The target is a DUF5753 domain-containing protein from Pseudomonadota: MIGELEAGRERLLSAPASRRLLSLLRQRLQSITRNIYIVRHIPEQYEELYDILVDGTTIVYVELPRDASSTEIVFEKSSVKEYLDAHRRMTKPDRRKLELALELAQQ

The starting binder is a nanobody (VHH) of 120 residues: QVQLQESGGGLVQPGGSLRLSCTASESNVNIHLTGWYRQISGKERELVARIRSESGSTDYSDSVKGRFTITRDNTKNTVYLQMNSLKRGDTAVYYCNARYFIKGVGHEIWGQGTQVTVSS

Backbone model:
């Protein structure tokens, strides 16, 4: 699970397939460091859904259409506290993944 | 907590019409996307139609274009699916789906489903 979080970060930061997501994050955030972890990813029929931990303090929610011509991008920010309050009933694996990401973000 | 109330399913002859409705239980949540998916027996759930609250932009599957129309009544927090020229292949369980935000946190919820049966 730690390896999954770190591999996912490296793919986000360097893989061609993640360029659109990375570009969106750079555009909407003032700066991006390596303190960034994808904590949830759901491939839907027409778009990718992400929850991304940024700088250990912020959860960014993204809906990214696979059709690059689409303007229906969703980008929302919340605090870790608000995210945890909204997800009190997450599965044990999802909860552990988020907790590990928070620990990694503090180092 | 948001809940979705679906209605309008039933039995109809080929060529007939039905209107599905989906009402969200909370009027003060920011619902940004509402739609209908269906599950035809033996197949995976698939998008039928959806509508964005702000832009009014719609997506339809190719199999229903020209026959189905999705509309939204913001005053009732309700989305409608008008289904015309129904075919036997439209027989499925139809599920309402909504995505919304509370304090910047995204949520997705599903209705319990309503059966539509097209048969003579």
């Amino acid at each position: 699970m730690i390896g999954e979080l770190e591999a996912g970060r490296e793919r986000l930061l360097s893989a061609p397939a993640s360029r659109r997501l990375l570009s969106l994050l750079r555009q909407r955030l003032q700066s991006i460091t390596r303190n960034i972890y994808i904590v949830r990813h759901i491939p839907e029929q027409y778009e990718e859904l992400y929850d991304i931990l940024v700088d250990g303090t912020t959860i960014v929610y993204v809906e990214l259409p696979r059709d690059a011509s689409s303007t229906e991008i969703v980008f929302e920010k919340s605090s870790v506290k608000e995210y945890l309050d909204a997800h009190r009933r997450m599965t044990k694996p999802d909860r552990r993944k988020l907790e590990l990401a928070l620990e990694l973000a503090q180092q | 907590q948001v809940q979705l109330q679906e209605s309008g399913g039933g039995l109809v002859q080929p060529g007939g019409s039905l209107r599905l409705s989906c009402t969200a239980s909370e009027s003060n949540v920011n619902i940004h996307l509402t739609g209908w998916y269906r599950q035809i027996s033996g197949k995976e759930r698939e998008l039928v139609a959806r509508i964005r609250s702000e832009s009014g932009s719609t997506d339809y599957s190719d199999s229903v274009k020209g026959r189905f129309t999705i509309t939204r009544d913001n005053t009732k927090n309700t989305v409608y699916l008008q289904m015309n020229s129904l075919k036997r292949g439209d027989t499925a369980v139809y599920y309402c789906n909504a995505r919304y935000f509370i304090k910047g946190v995204g949520h997705e919820i599903w209705g319990q489903g309503t059966q539509v049966t097209v048969s003579s």

The site spans strand residues of the target (Glu47, Leu49, Tyr61, Glu63, Glu72, Val74, Glu76, Lys77, Ser78), helix residues (Glu82, Tyr83, Ala86) and loop residues (Glu44, Gln45, Tyr46, His87). It is an acidic surface interspersed with hydrophobic side chains. Numbering runs sequentially along each chain, with no antibody scheme. Every structure here is computed, as is every verdict on whether binding rises, falls or holds.

Q: Rate the binder swaps R52K/S55R: are they predicted to help, hurt or make no difference?

A: They hurt the prediction badly. In CDR2, Arg52 forms salt bridges with target Glu63 and Glu72, while Ser55 only grazes Glu72. The variant has no reliable pose despite its extra positive charge. Lysine may be unable to span the carboxylates as arginine's broad guanidinium group does, though the bulk added at 55 could also be responsible.

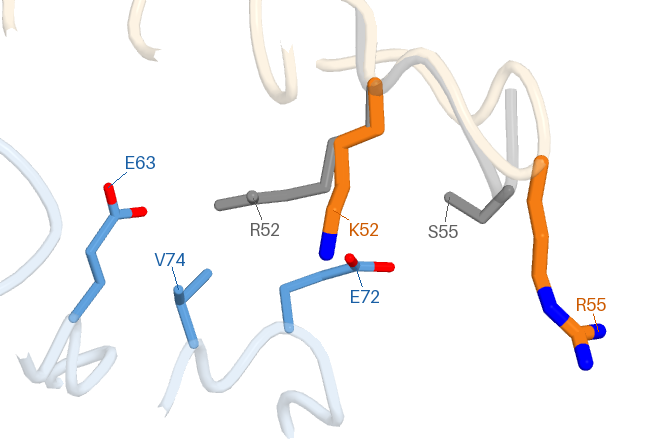
R52K/S55R laid onto the earlier pose near target Glu63, Glu72 and Val74, with old side chains gray, new ones orange and target residues blue. Each close-up shows one of several predicted models, with close polar atoms joined by dashes; the text follows the consensus of the predictions, so the two can differ.

Q: Classify the predicted effect of R50N/S57N on affinity: enhancing, neutral or detrimental?

A: Strongly detrimental. Arg50 in CDR2 rests against target Tyr46 and pairs with Glu47, whereas Ser57 merely brushes Glu72. No dependable complex emerges. Asparagine is short and uncharged, so losing the salt bridge from 50 is the likelier cause.

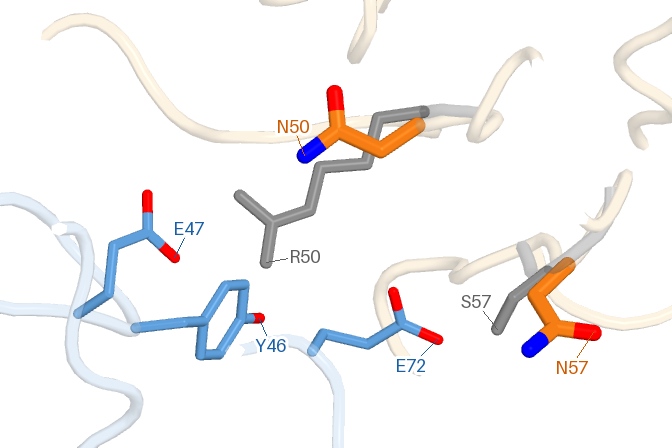
R50N/S57N overlaid on the earlier pose, with target Tyr46, Glu47 and Glu72.

Q: Could you tell me whether R99Y/F101Y/G104Y improves predicted affinity?

A: No, it drops sharply. These swaps lie in CDR3. Arg99 pairs with target Glu47 and Glu63 and lies against Leu49, Phe101 covers Tyr61, Val74 and Glu76, and Gly104 hardly engages. The variant cannot be placed with confidence. Removing a positive charge from between glutamates looks costly, but the other tyrosines may contribute.

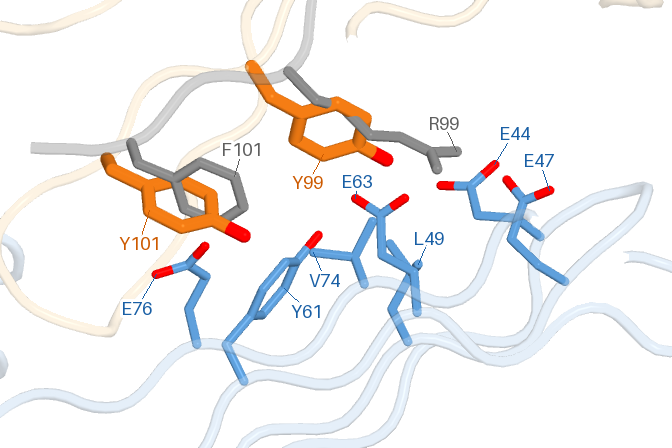
R99Y and F101Y superposed on the earlier pose, with target Glu47, Tyr61, Glu63, Val74 and Glu76.

Q: Is R99W/G104A/G106R neutral as far as predicted binding goes?

A: No, it is very detrimental, and the pose is uncertain. Tryptophan cannot replace the salt bridges of Arg99. A new arginine at 106, where glycine skims target Tyr61 and His87, does not rescue the design. Losing the glycines may also restrict the loop's shape.

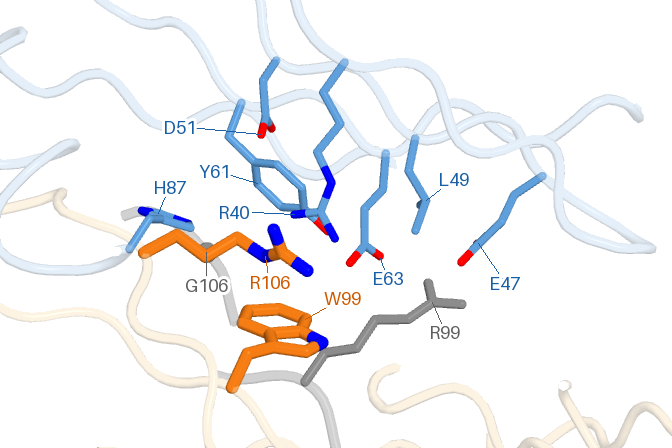
R99W and G106R near target Glu47, Leu49, Tyr61, Glu63 and His87.

Q: Does R99Y/K103H help, hurt or leave predicted binding alone?

A: It hurts greatly, leaving no trustworthy pose. Lys103 has only marginal contact with target Lys77, Ser78 and Glu82, so suspicion falls mainly on the loss of Arg99 and its pairing with Glu47 and Glu63.

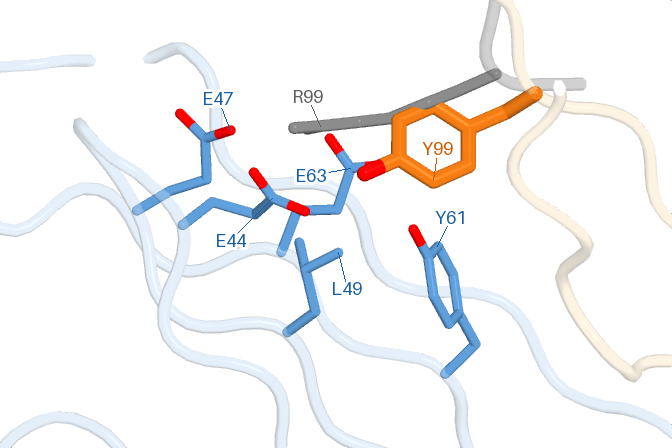
R99Y set onto the earlier pose among target Glu44, Glu47, Leu49, Tyr61 and Glu63.

Q: How would you classify the modelled effect of S57D/G104K?

A: About neutral. Where Gly104 barely reaches the target, Lys104 lies against Glu76 and forms a salt bridge. Binder His107 also gains a hydrogen bond to the backbone of target Ala86 and contact with His87. However, Asp57 puts a negative charge near target Glu72, where serine had none. Gains and repulsion may cancel, and the starting design remains the running best.

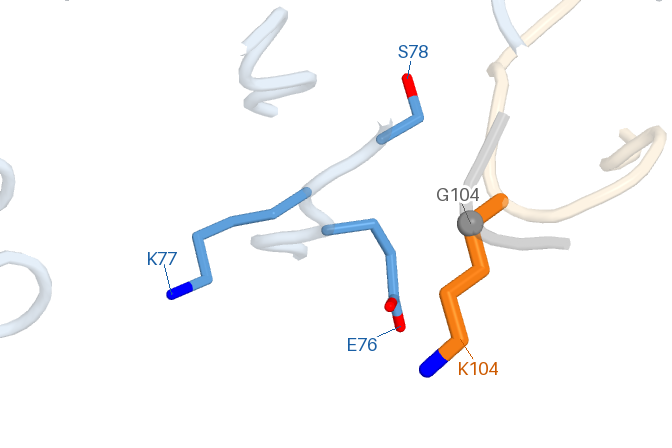
G104K beside target Glu76, Lys77 and Ser78.

Q: Is affinity expected to improve with Y100W/G106P?

A: No, it drops. Neither tyrosine nor tryptophan at 100 makes steady contact with the target. Pro106 presses on target Tyr61 more than glycine does, and Lys103 gains contact with Glu82. But binder His32, in CDR1, loses its hydrogen bond to target Glu63, and Arg99 no longer nestles against Leu49 and Glu63. A stiffer or reshaped CDR3 may be displacing these more central contacts.

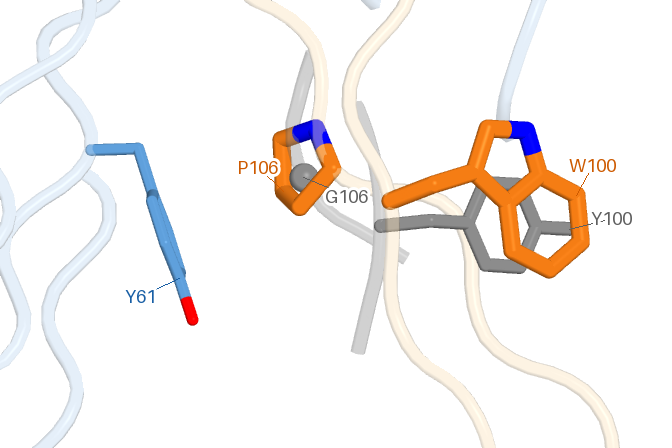
G106P/Y100W shown with target Tyr61.

Q: Is R52L/S57G/F101M a neutral change in the model?

A: No, it is severely detrimental, with no convincing pose. Leucine cannot keep Arg52's salt bridges to target Glu63 and Glu72. Methionine also replaces the ring lying on Tyr61 and Val74, and glycine may loosen CDR2. The blame cannot be divided, but both designs that replace Arg52 have fared very poorly.

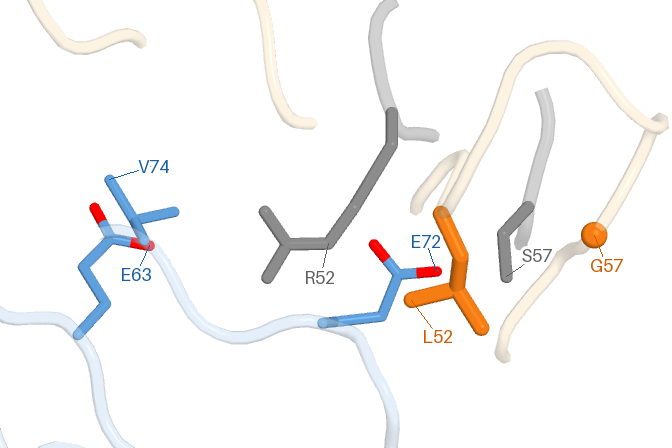
R52L and S57G laid onto the earlier pose near target Glu63, Glu72 and Val74.

Q: Rate S55V/K103D/G106D for predicted binding: helps, hurts or neutral?

A: It hurts, and the pose becomes uncertain. The original residues touch the target only lightly: Ser55 at Glu72, Lys103 around Glu82, and Gly106 at Tyr61 and His87. Trading a lysine and a glycine for aspartates makes CDR3 much more negative, which plausibly repels this acidic surface.

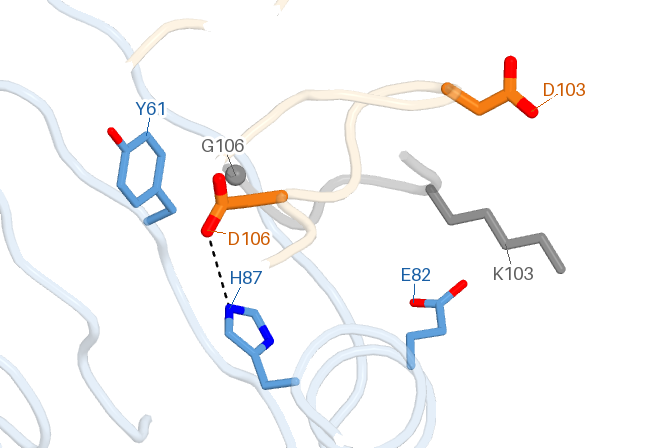
G106D and K103D near target Tyr61, Glu82 and His87.

Q: Is R99Y/K103E predicted to be enhancing, neutral or detrimental?

A: Highly detrimental, with no settled pose. Arg99's salt bridges are again forfeited, and the charge at 103 is reversed near target Glu82. Every design lacking Arg99 has fallen steeply whatever swaps accompany it, which suggests that this arginine is an anchor.

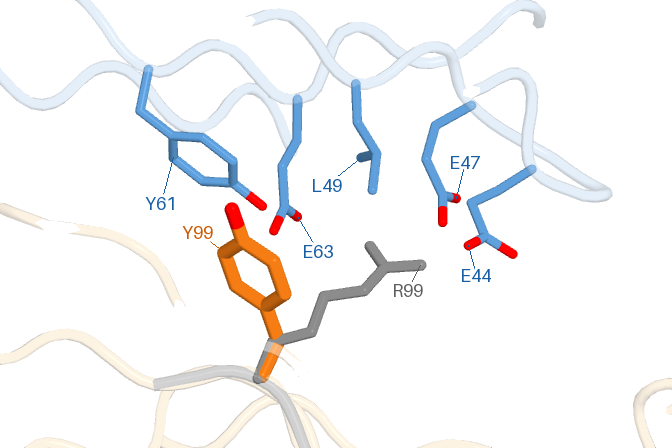
R99Y overlaid on the earlier pose beside target Glu47, Leu49 and Glu63.

Q: Could you tell me whether V105I/G106A improves computed affinity?

A: Yes, it improves. Val105 sits against target Glu82, Tyr83 and Ala86 on the helix. Isoleucine, one carbon larger, keeps those contacts and also reaches Ser78. Ala106 rests on Tyr61, which glycine only skims, although binder His107 loses contact with Ala86. Modest nonpolar additions seem to fill the space better. The pair is carried forward as the running best.

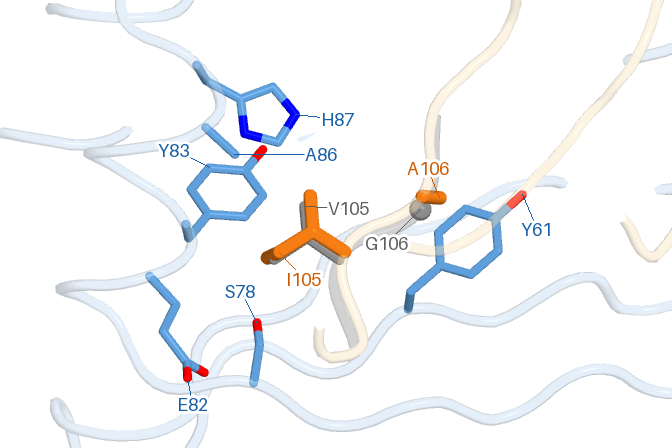
V105I/G106A with target Tyr61, Ser78, Glu82, Tyr83 and Ala86.

Q: Is S53T/D59E neutral for predicted binding?

A: No, it is beneficial, and this design becomes the running best. Position 53 in CDR2 has no steady target contact as either serine or threonine. Glu59 touches target Tyr46 less than Asp59 does, and Arg50 loses its contact with that ring. The contacts do not explain the gain.

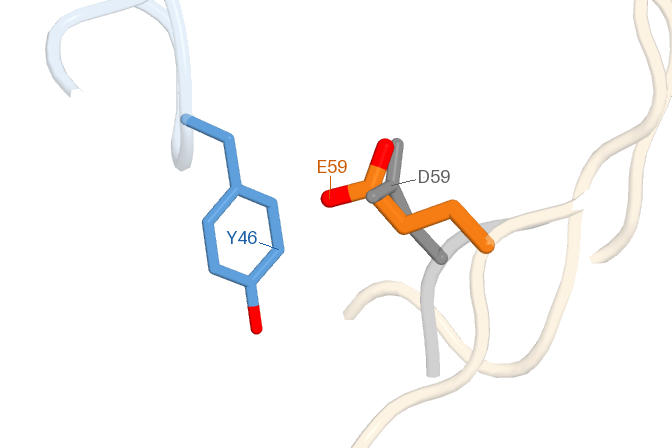
D59E next to target Tyr46.

Q: In the prediction, does H32Y/A106P/E108D help, hurt or do neither?

A: It hurts. Tyr32 keeps histidine's hydrogen bond to target Glu63 and adds packing against Glu63 and Val74. Pro106 meets Tyr61 as alanine does, and the shorter Asp108 withdraws a negative charge from near target Glu44. These changes look harmless or favorable, so the cause is unclear. Proline at 106 has now appeared in two poorer designs and may strain the loop.

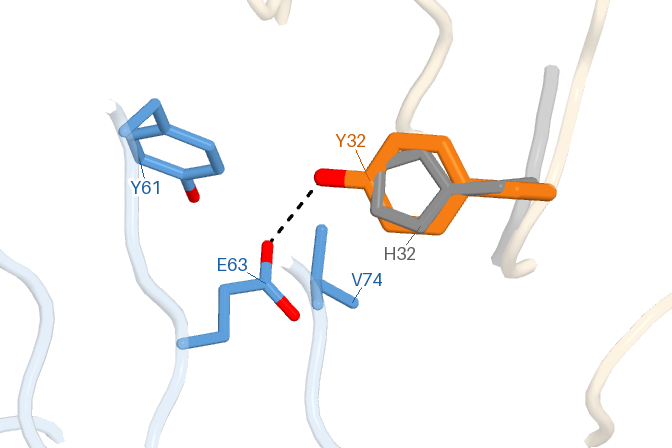
H32Y near target Tyr61, Glu63 and Val74.

Q: Classify the expected effect of F101I/I105F on affinity.

A: Sharply detrimental, and the variant finds no reliable pose. Isoleucine removes the ring at 101 that covers target Tyr61, Val74 and Glu76. Phenylalanine puts a large, rigid ring where Ile105 fits against Ser78 and the helix. Crowding at 105 is plausible, but this design alone cannot separate the swaps.

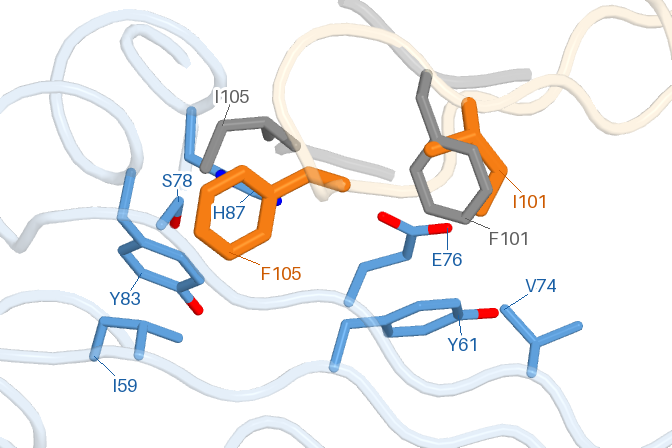
I105F and F101I among target Tyr61, Val74, Glu76, Ser78 and Tyr83.

Q: Does R52K/R99Y/I105V raise predicted affinity?

A: No, it falls steeply, and the binder cannot be confidently placed. Both arginines that pair with target Glu63 are replaced, disturbing the links to Glu47 and Glu72 as well. Valine at 105 is compatible with the starting pose, so the arginine swaps probably dominate.

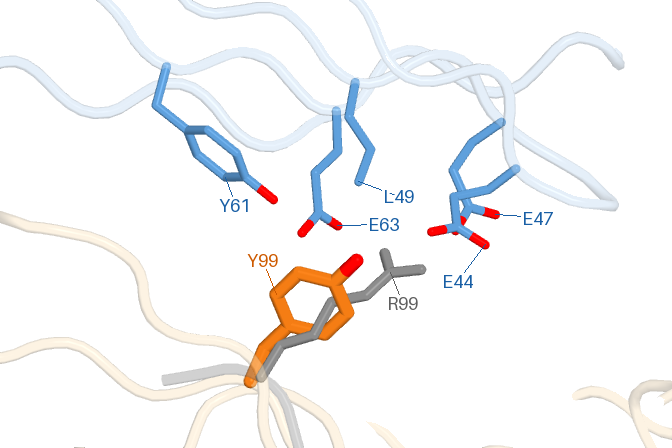
R99Y superposed on the earlier pose near target Glu44, Glu47 and Glu63.

Q: Is R50L/I105V neutral as far as modelled binding goes?

A: No, it is strongly detrimental, with no dependable pose. Valine may give up the reach to target Ser78, but it only restores the starting residue. The likelier cause is that leucine, like asparagine earlier, cannot supply Arg50's salt bridge to Glu47.

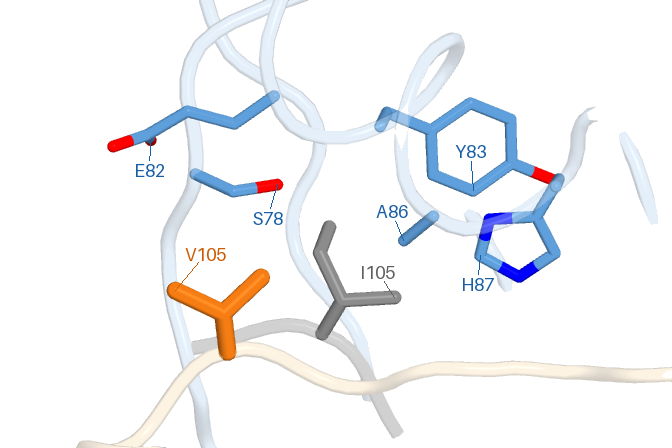
I105V with target Ser78, Glu82, Tyr83, Ala86 and His87.

Q: Rate E59D/F101I/A106G: is it predicted to help, hurt or be neutral?

A: It helps, and becomes the running best. Asp59 and Arg50 both regain contact with target Tyr46. Ile101 keeps Tyr61 and Glu76 but gives up Val74, and Gly106 returns to skimming Tyr61 and His87. Binder His32 now also rests against Glu63, while Ile105 loses Glu82. No single swap can be credited, though a smaller side chain and a flexible glycine may let CDR3 settle better. Since Ile101 is acceptable here, Phe105 becomes the stronger suspect in F101I/I105F.

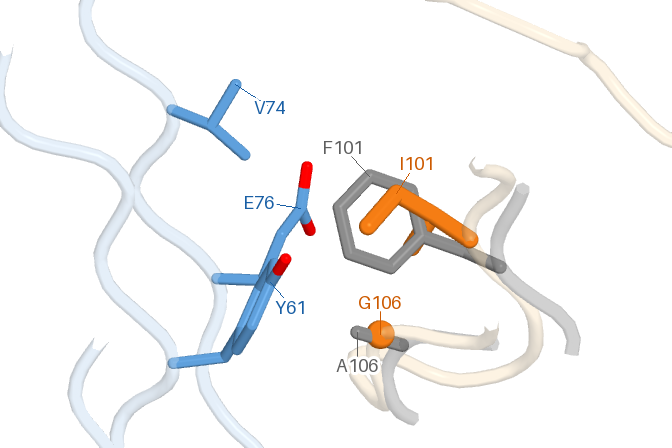
F101I and A106G beside target Tyr61, Val74 and Glu76.

That design is the best overall, with a confidently modelled interface and far better predicted binding than the start. Its net swaps are S53T/F101I/V105I: QVQLQESGGGLVQPGGSLRLSCTASESNVNIHLTGWYRQISGKERELVARIRTESGSTDYSDSVKGRFTITRDNTKNTVYLQMNSLKRGDTAVYYCNARYIIKGIGHEIWGQGTQVTVSS

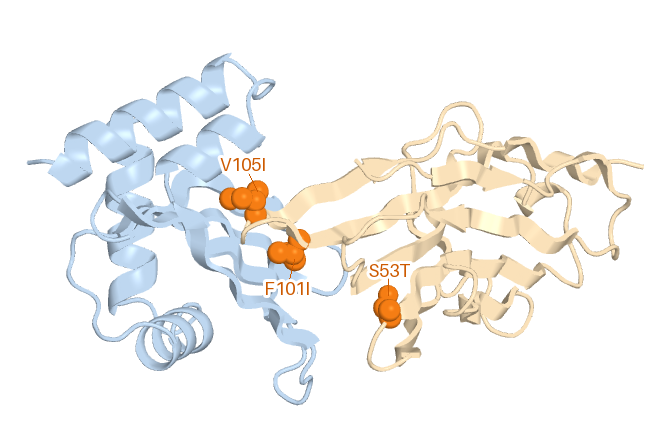
The final complex, with the target pale blue, the binder pale orange and side chains that differ from the start as orange spheres.

Q: What does this target want from a binder?

A: The predictions favor arginines at binder positions 50, 52 and 99, facing the target's glutamates. In the final model Arg50 pairs with Glu47, Arg52 with Glu47, Glu63 and Glu72, and Arg99 with Glu44, Glu47 and Glu63. Every design replacing one of them fares far worse, even with lysine at 52, although other swaps always come along.

Around that charged core, the models favor medium-sized hydrophobic side chains in CDR3: Ile101 against target Tyr61 and Glu76, and Ile105 against Ser78, Tyr83 and Ala86. Phenylalanine also serves at 101, and glycine or alanine suits 106. Supporting hydrogen bonds run from binder His32 to target Glu63, from Ser55 to Glu72, and from Lys103 to Ser78 through a backbone group, while binder Leu47 and Asp59 rest on target Tyr46.

The predictions argue against giving up the arginines, and more tentatively against added negative charge in CDR3, an aromatic ring at 105 and proline at 106.